# Designing a minibinder for a bacterial STAS/SEC14 domain-containing protein

Our target is a bacterial STAS/SEC14 domain-containing protein, modelled with this sequence: MLVYTTKNGQVEWLEAEKIVVKTFSGFIYGEEMKTAFNEGLEALKKNNGCKWLSDNRGLKPYRQEDVKWINDTWFPQALKAGWKYWAVLEPETILGQVSMRNFLDFYQQLGITLRVFHSMEDGLAWLNSVQ

Our starting minibinder is: SRVVRRALRRLRTPRQRRLLLRLYREVEDIVREEPDAPADLVLSPAAAREGDPDLRAALRVLQEVVAEAFPRHGLVFEERR

This is the structural model for those sequences.
Amino acid sequence: MLVYTTKNGQVEWLEAEKIVVKTFSGFIYGEEMKTAFNEGLEALKKNNGCKWLSDNRGLKPYRQEDVKWINDTWFPQALKAGWKYWAVLEPETILGQVSMRNFLDFYQQLGITLRVFHSMEDGLAWLNSVQ
Amino acid sequence: SRVVRRALRRLRTPRQRRLLLRLYREVEDIVREEPDAPADLVLSPAAAREGDPDLRAALRVLQEVVAEAFPRHGLVFEERR
């Protein structure tokens, strides 16, 4: 079920799998980015889900201001809501990969089970295999 | 691309030079796609902490190239306090 769509972002709830799928592309920032994160979290909460896939293959780097918001505001709320498993599809660009790697290192230590993949199939297979 | 050619001479290995060229093309794509947005785009200080030494060298040179080639877009590597 499509939950949210904007120019550089899409959020789906996969009813059968109980997974939020967030797809970012290009340069997404500010209110469009925040709304995508928040709509996905509301879908997770409404359905008592714990599994999230971020498709970042087309994503350009985040602004530092937006990373700060994710770290300080969104992520704590998501953990409190019961989020447990995070599959990330790695950006195709080197700049995206560098930015994402530094971003993900912060989260590896905070109680979420995080894995990186290169295809939707592998990411979904892993998420379907846990809990 | 005179700025890029000058920057390539500052790099010591062929791999570093190939990385700089690829990184520069990625910046060009960002600027073309979002001409108004990248003005405060800040690459994470992760460039300084990047484990791949060739990529680290290329990222350090990239900052100077971008500042000169796209002065209104300000890609900077900020040190965390």

Every structure and effect here comes from computational prediction, with no experimental confirmation.

## The binder's loops and second helix

When introduced into this binder, R80F has essentially no predicted effect on binding. The binder's Arg80 only grazes the target's Asn102, and phenylalanine finds no steady partner. The binder's Ala46 also leaves Asn102, at no apparent cost. We carry forward only improvements, so the starting design remains the current lead.

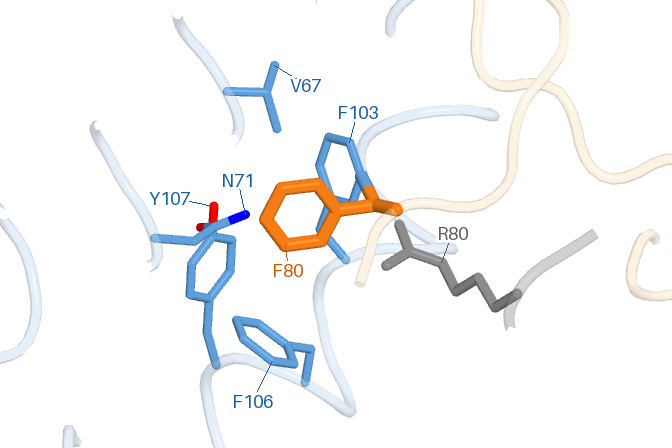
R80F, with the old binder laid onto the new pose, the old side chain gray, the new one orange, and target Val67, Asn71, Phe103, Phe106 and Tyr107 blue. Each close-up shows one of several predicted models, with close polar atoms joined by dashes; the text goes by what most predictions agree on, which may be fewer bonds.

Applied to the current lead, E26Q is predicted to disfavor binding. Glu26, on the binder's second helix, rests against the target's Thr93, Ile94 and Leu95 and hydrogen-bonds to the backbone of Ile94 and Leu95. Glutamine loses both the packing and the bond with Ile94. Backbone NH groups at the start of a helix welcome a negative charge, so a neutral amide is probably the poorer partner.

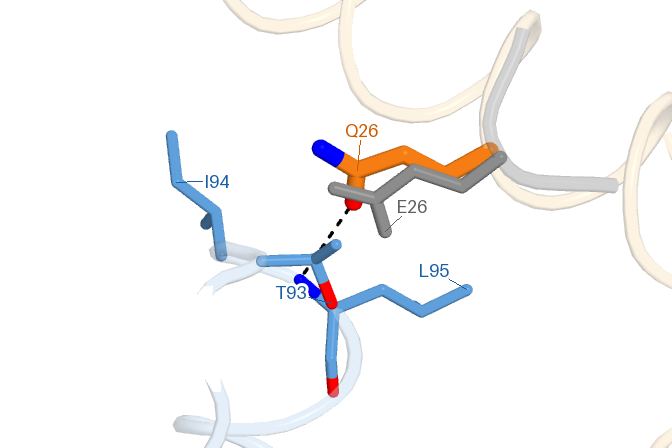
E26Q beside target Thr93, Ile94 and Leu95.

Introducing S44P is expected to raise binding to the target. Ser44, in a binder loop, just brushes the target's Asn102, whereas proline settles against its Leu95 and Val98. The ring likely helps by covering this nonpolar patch and stiffening the loop, even though the binder's Ala46 lets go of Asn102. This candidate becomes the current lead.

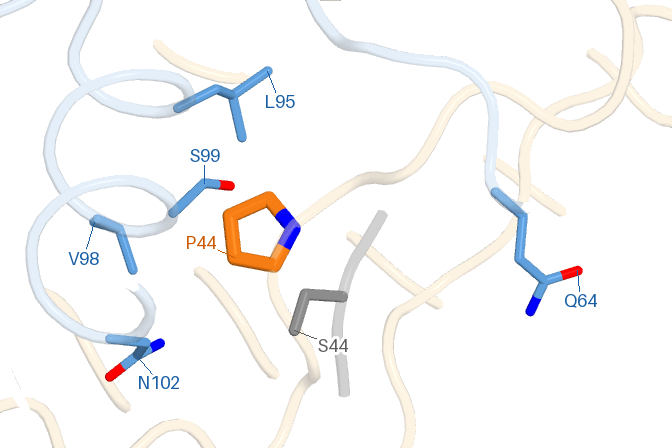
S44P with target Gln64, Leu95, Val98, Ser99 and Asn102.

## The third helix, opposite the target's Val98

The prediction for L55M: probably a neutral change. Leucine and methionine both lie against the target's Ile94 and Val98, which suggests that either hydrophobic side chain will do. Contacts appear elsewhere, including a salt bridge from binder Arg49 to target Asp105, but bring no clear benefit. We keep leucine.

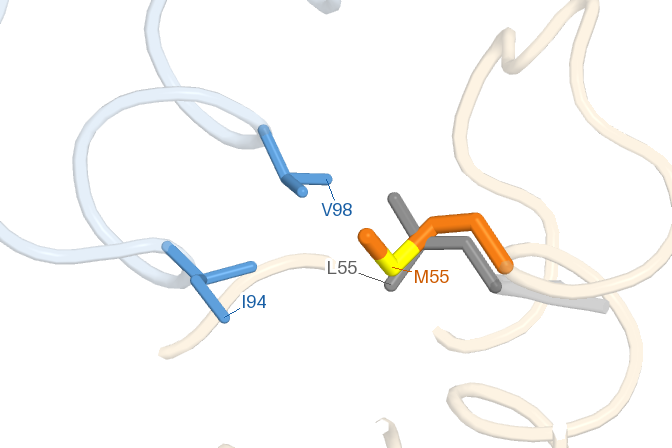
L55M beside target Ile94 and Val98.

In this binder, L59A impairs predicted binding. The binder's Leu59 reaches the target's Val98, while alanine makes no lasting contact. Binder Leu41 also comes off target Pro61, and binder Glu50 loses its salt bridge to target Arg101. The missing bulk may loosen the fit well beyond the mutation itself.

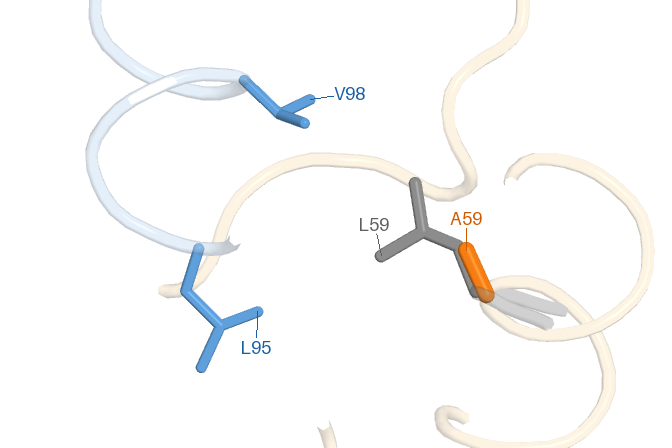
L59A with target Leu95 and Val98.

## The second helix and the rim of the interface

Applied to the current lead, E33I is modelled as binding-neutral. Glu33, in a binder loop, only skims the target's Lys60, and isoleucine holds on to nothing across the interface. A hydrophobic side chain presumably gains little without a surface to cover.

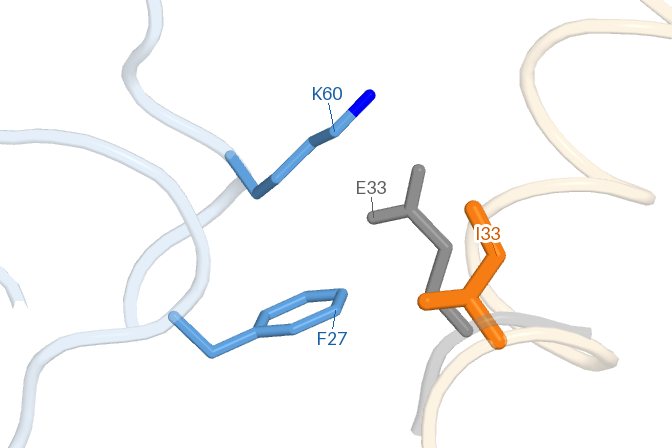
E33I with target Phe27 and Lys60.

Introducing E78A is expected to leave binding intact. Neither glutamate nor alanine at this binder loop position contacts the target consistently, so there seems to be little to lose. As in the previous candidate, binder Pro45 gains contact with target Asn102 to no evident advantage.

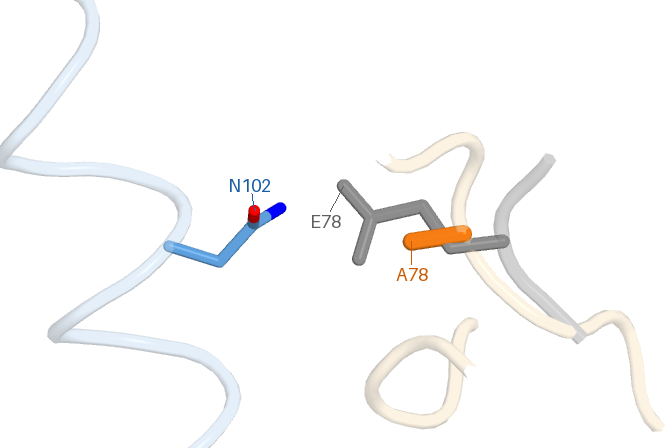
E78A with target Asn102.

For E26D, the prediction is probably no real change. Aspartate keeps the hydrogen bonds to the backbone of the target's Ile94 and Leu95, although it and binder Leu55 stop packing against Ile94. Compare that with glutamine, which has the original length but no charge. The carboxylate and its bonds appear to matter more than exact reach. The current lead keeps Glu26.

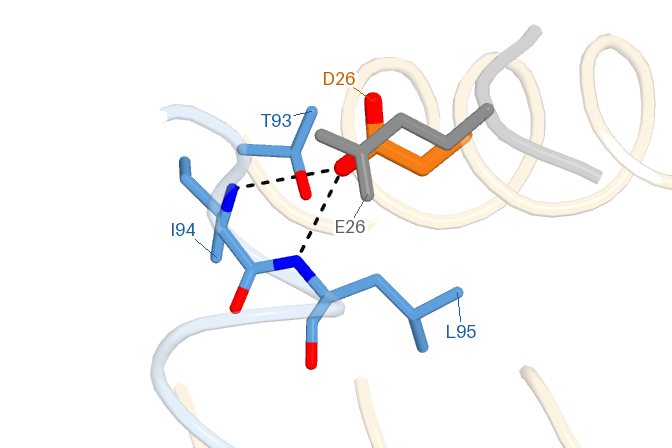
E26D beside target Thr93, Ile94 and Leu95.

When we put E33R into this binder, predicted binding stays about the same. The faint contact with the target's Lys60 goes, and arginine forms nothing steady in its place. This position has now tolerated both a hydrophobic residue and a reversed charge, as we might expect outside the working interface.

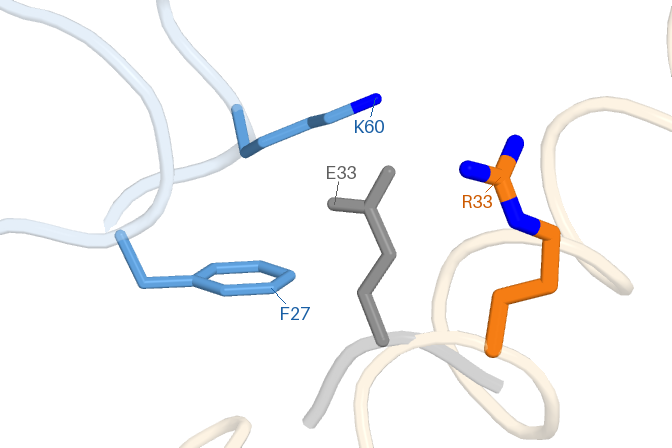
E33R with target Phe27 and Lys60.

On the current lead, L23Y strongly disfavors predicted binding. Like the binder's Leu23, tyrosine sits against the target's Ile94 and Leu95, but look at what happens around it. Binder Leu55 loses target Ile94, binder Leu41 loses target Arg63, and the salt bridge from binder Glu50 to target Arg101 breaks. New contacts with the target's Ser99, Asn102 and Asp105 do not compensate. A plausible reading is that the larger ring pushes the binder out of its seat.

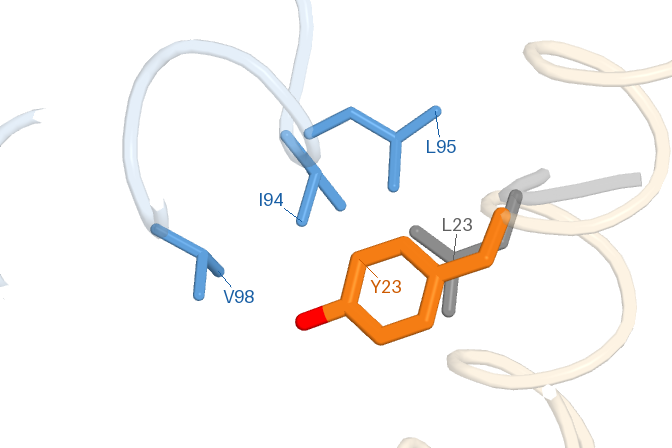
L23Y with target Ile94, Leu95 and Val98.

Introducing I30R is expected to lower binding. The binder's Ile30 nestles against the target's Phe27 and Pro61, whereas arginine scarcely reaches Pro61. The losses also include a backbone hydrogen bond between binder Asp40 and target Gln64. Those nonpolar rings probably suit a compact hydrophobic residue better than a long, charged one.

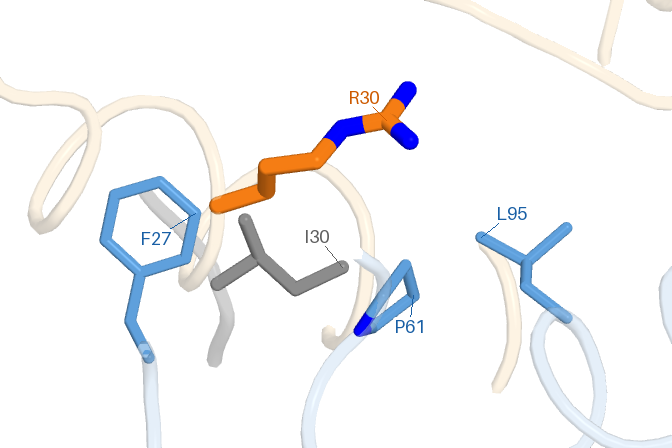
I30R with target Phe27, Pro61 and Leu95.

The computed verdict on R22K: probably neutral. Arginine and lysine both lean on the target's Ile94, presumably through the hydrocarbon stretch that each offers. The salt bridge from binder Arg49 to target Asp105 appears again. We have seen it in both neutral and poorer candidates, so it is no sign of progress by itself.

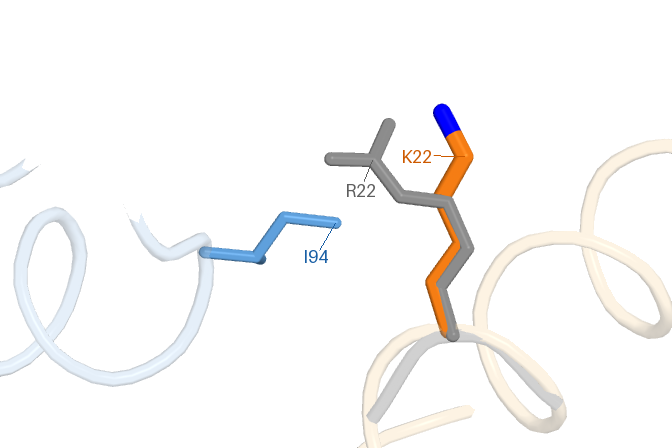
R22K beside target Ile94.

## The first strand and the loop after it

When introduced into this binder, L43H severely impairs predicted binding. The binder's Leu43 has only glancing contact with the target's Pro61, Leu95 and Ser99, and histidine merely brushes its Gln64. Now consider the neighbors: binder Leu41 loses target Pro61 and Arg63, and binder Val42 loses its backbone hydrogen bond to target Tyr62. Leucine may hold the strand in position in a way that a polar ring cannot.

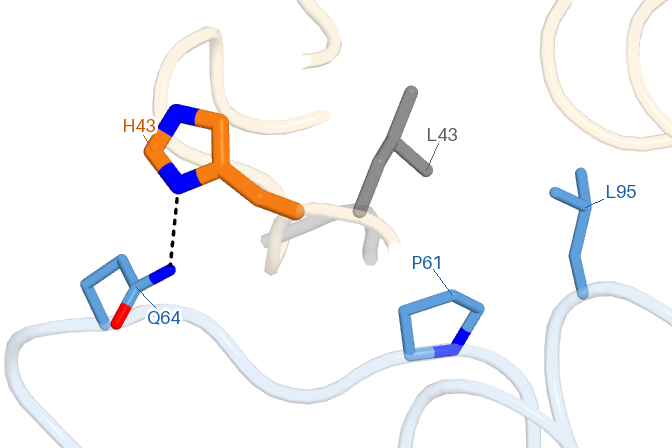
L43H with target Pro61, Gln64 and Leu95.

Applied to the current lead, P45A is predicted to favor binding. Proline and alanine alike only graze the target's Asn102, and binder Leu41 loses contact with target Arg63, so the contacts do not explain the gain. Perhaps the loop settles more easily without consecutive prolines. This candidate, carrying S44P and P45A, becomes the current lead.

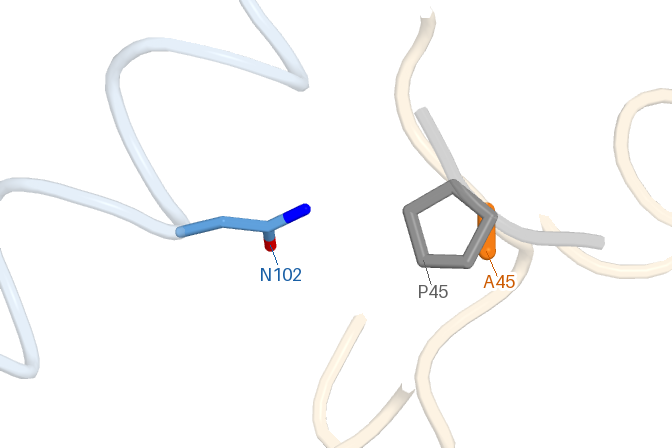
P45A with target Asn102.

Introducing P44S is expected to lower binding sharply. The binder's Pro44 now covers the target's Leu95, Val98 and Ser99, and going back to serine retains only Ser99. Further away, binder Ala37, Pro38 and Leu41 lose target Phe27, Tyr29 and Pro61, respectively. Proline at position 44 is thus preferred with either proline or alanine after it, and it may also steady the segment before it.

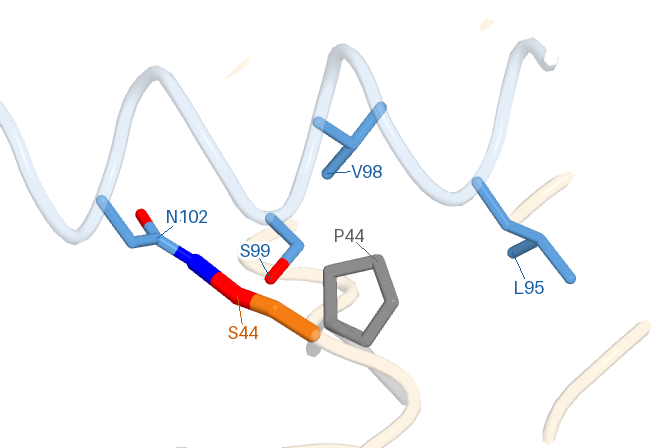
P44S with target Leu95, Val98, Ser99 and Asn102.

## Around the target's Leu95 and Arg63

L59M comes out of the prediction as probably a neutral change. Leucine touches the target's Val98, while methionine touches its Leu95, and binder Leu41 regains target Arg63. Set beside the alanine result, this suggests that position 59 needs hydrophobic bulk but has some freedom of shape. We keep leucine.

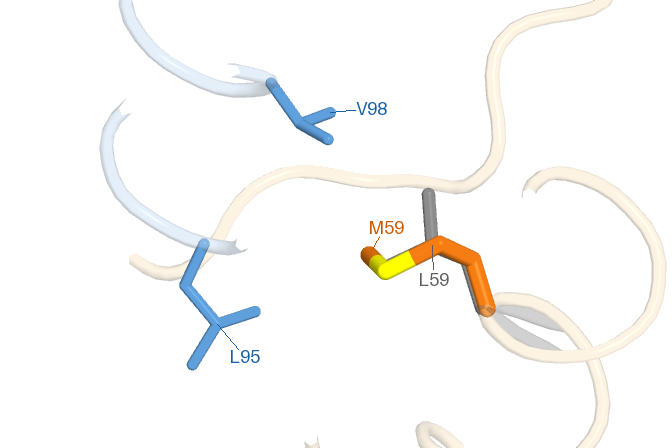
L59M with target Leu95 and Val98.

In this binder, A39E has no appreciable effect on predicted binding. You might imagine glutamate pairing with the target's Arg63, but like alanine it makes only marginal contact, and no salt bridge forms. Simply placing opposite charges in the same neighborhood seems not to be enough.

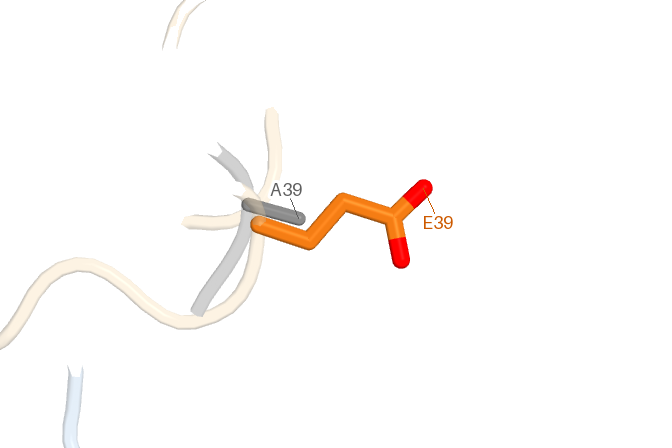
A39E, with no target residue close enough to be drawn.

Applied to the current lead, E26L is predicted to disfavor binding heavily. Glutamate hydrogen-bonds to the backbone of the target's Ile94 and Leu95, which a leucine side chain cannot do. That explanation fits the glutamine and aspartate results, but this candidate cannot be placed reliably on the target, so we cannot inspect its contacts.

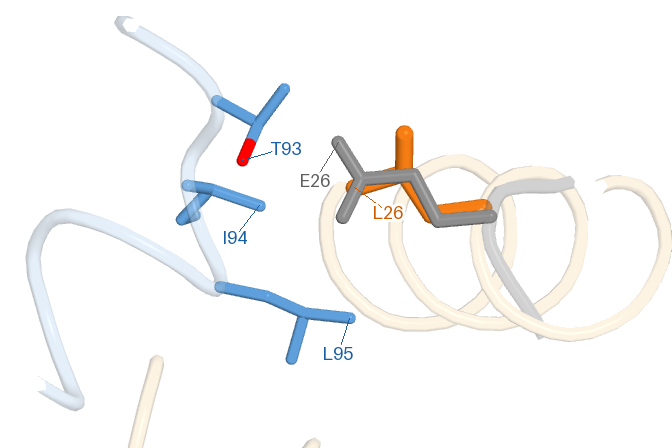
E26L with target Thr93, Ile94 and Leu95.

## The interface as a whole

The best design carries S44P and P45A. It has a confidently modelled interface and is predicted to be a far better binder than the starting design.

Its sequence is: SRVVRRALRRLRTPRQRRLLLRLYREVEDIVREEPDAPADLVLPAAAAREGDPDLRAALRVLQEVVAEAFPRHGLVFEERR

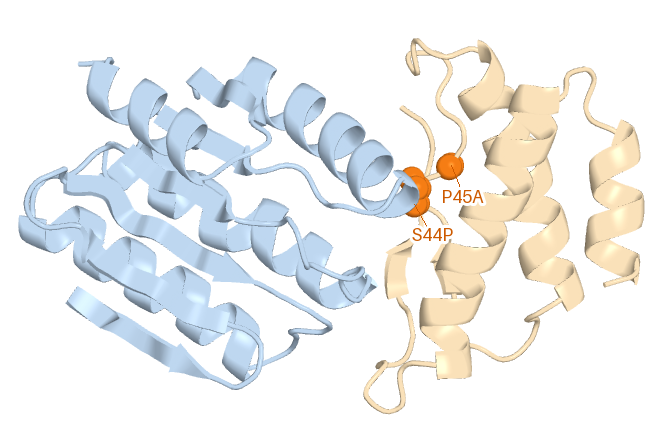
The whole final complex, with the target pale blue, the binder pale orange, and the side chains changed by S44P and P45A as orange spheres.

So what does this target want? At the start of its helix bearing Ile94 and Leu95, the predictions favor a carboxylate from binder position 26, either glutamate or aspartate. Over the target's Ile94, Leu95 and Val98, they favor nonpolar cover from the binder: leucine at 23, proline at 44, and leucine or methionine at 55 and 59. Alanine is preferred to proline at 45, and either arginine or lysine serves at 22.

At the target's Phe27 and Pro61, the predictions favor hydrophobic packing, supplied by binder Ile30 and Leu41. Alongside, binder Asp40 and Val42 make backbone hydrogen bonds to target Gln64 and Tyr62. Binder positions 40 to 42 are untested by mutation, but the neighboring Leu43 appears to support them.

The changes tried at binder positions 33, 39, 78 and 80 make little predicted difference. What the predictions advise against in the binder is removing the charge at 26, putting a bulky ring at 23, arginine at 30 or histidine at 43, returning to serine at 44, and trimming 59 to alanine.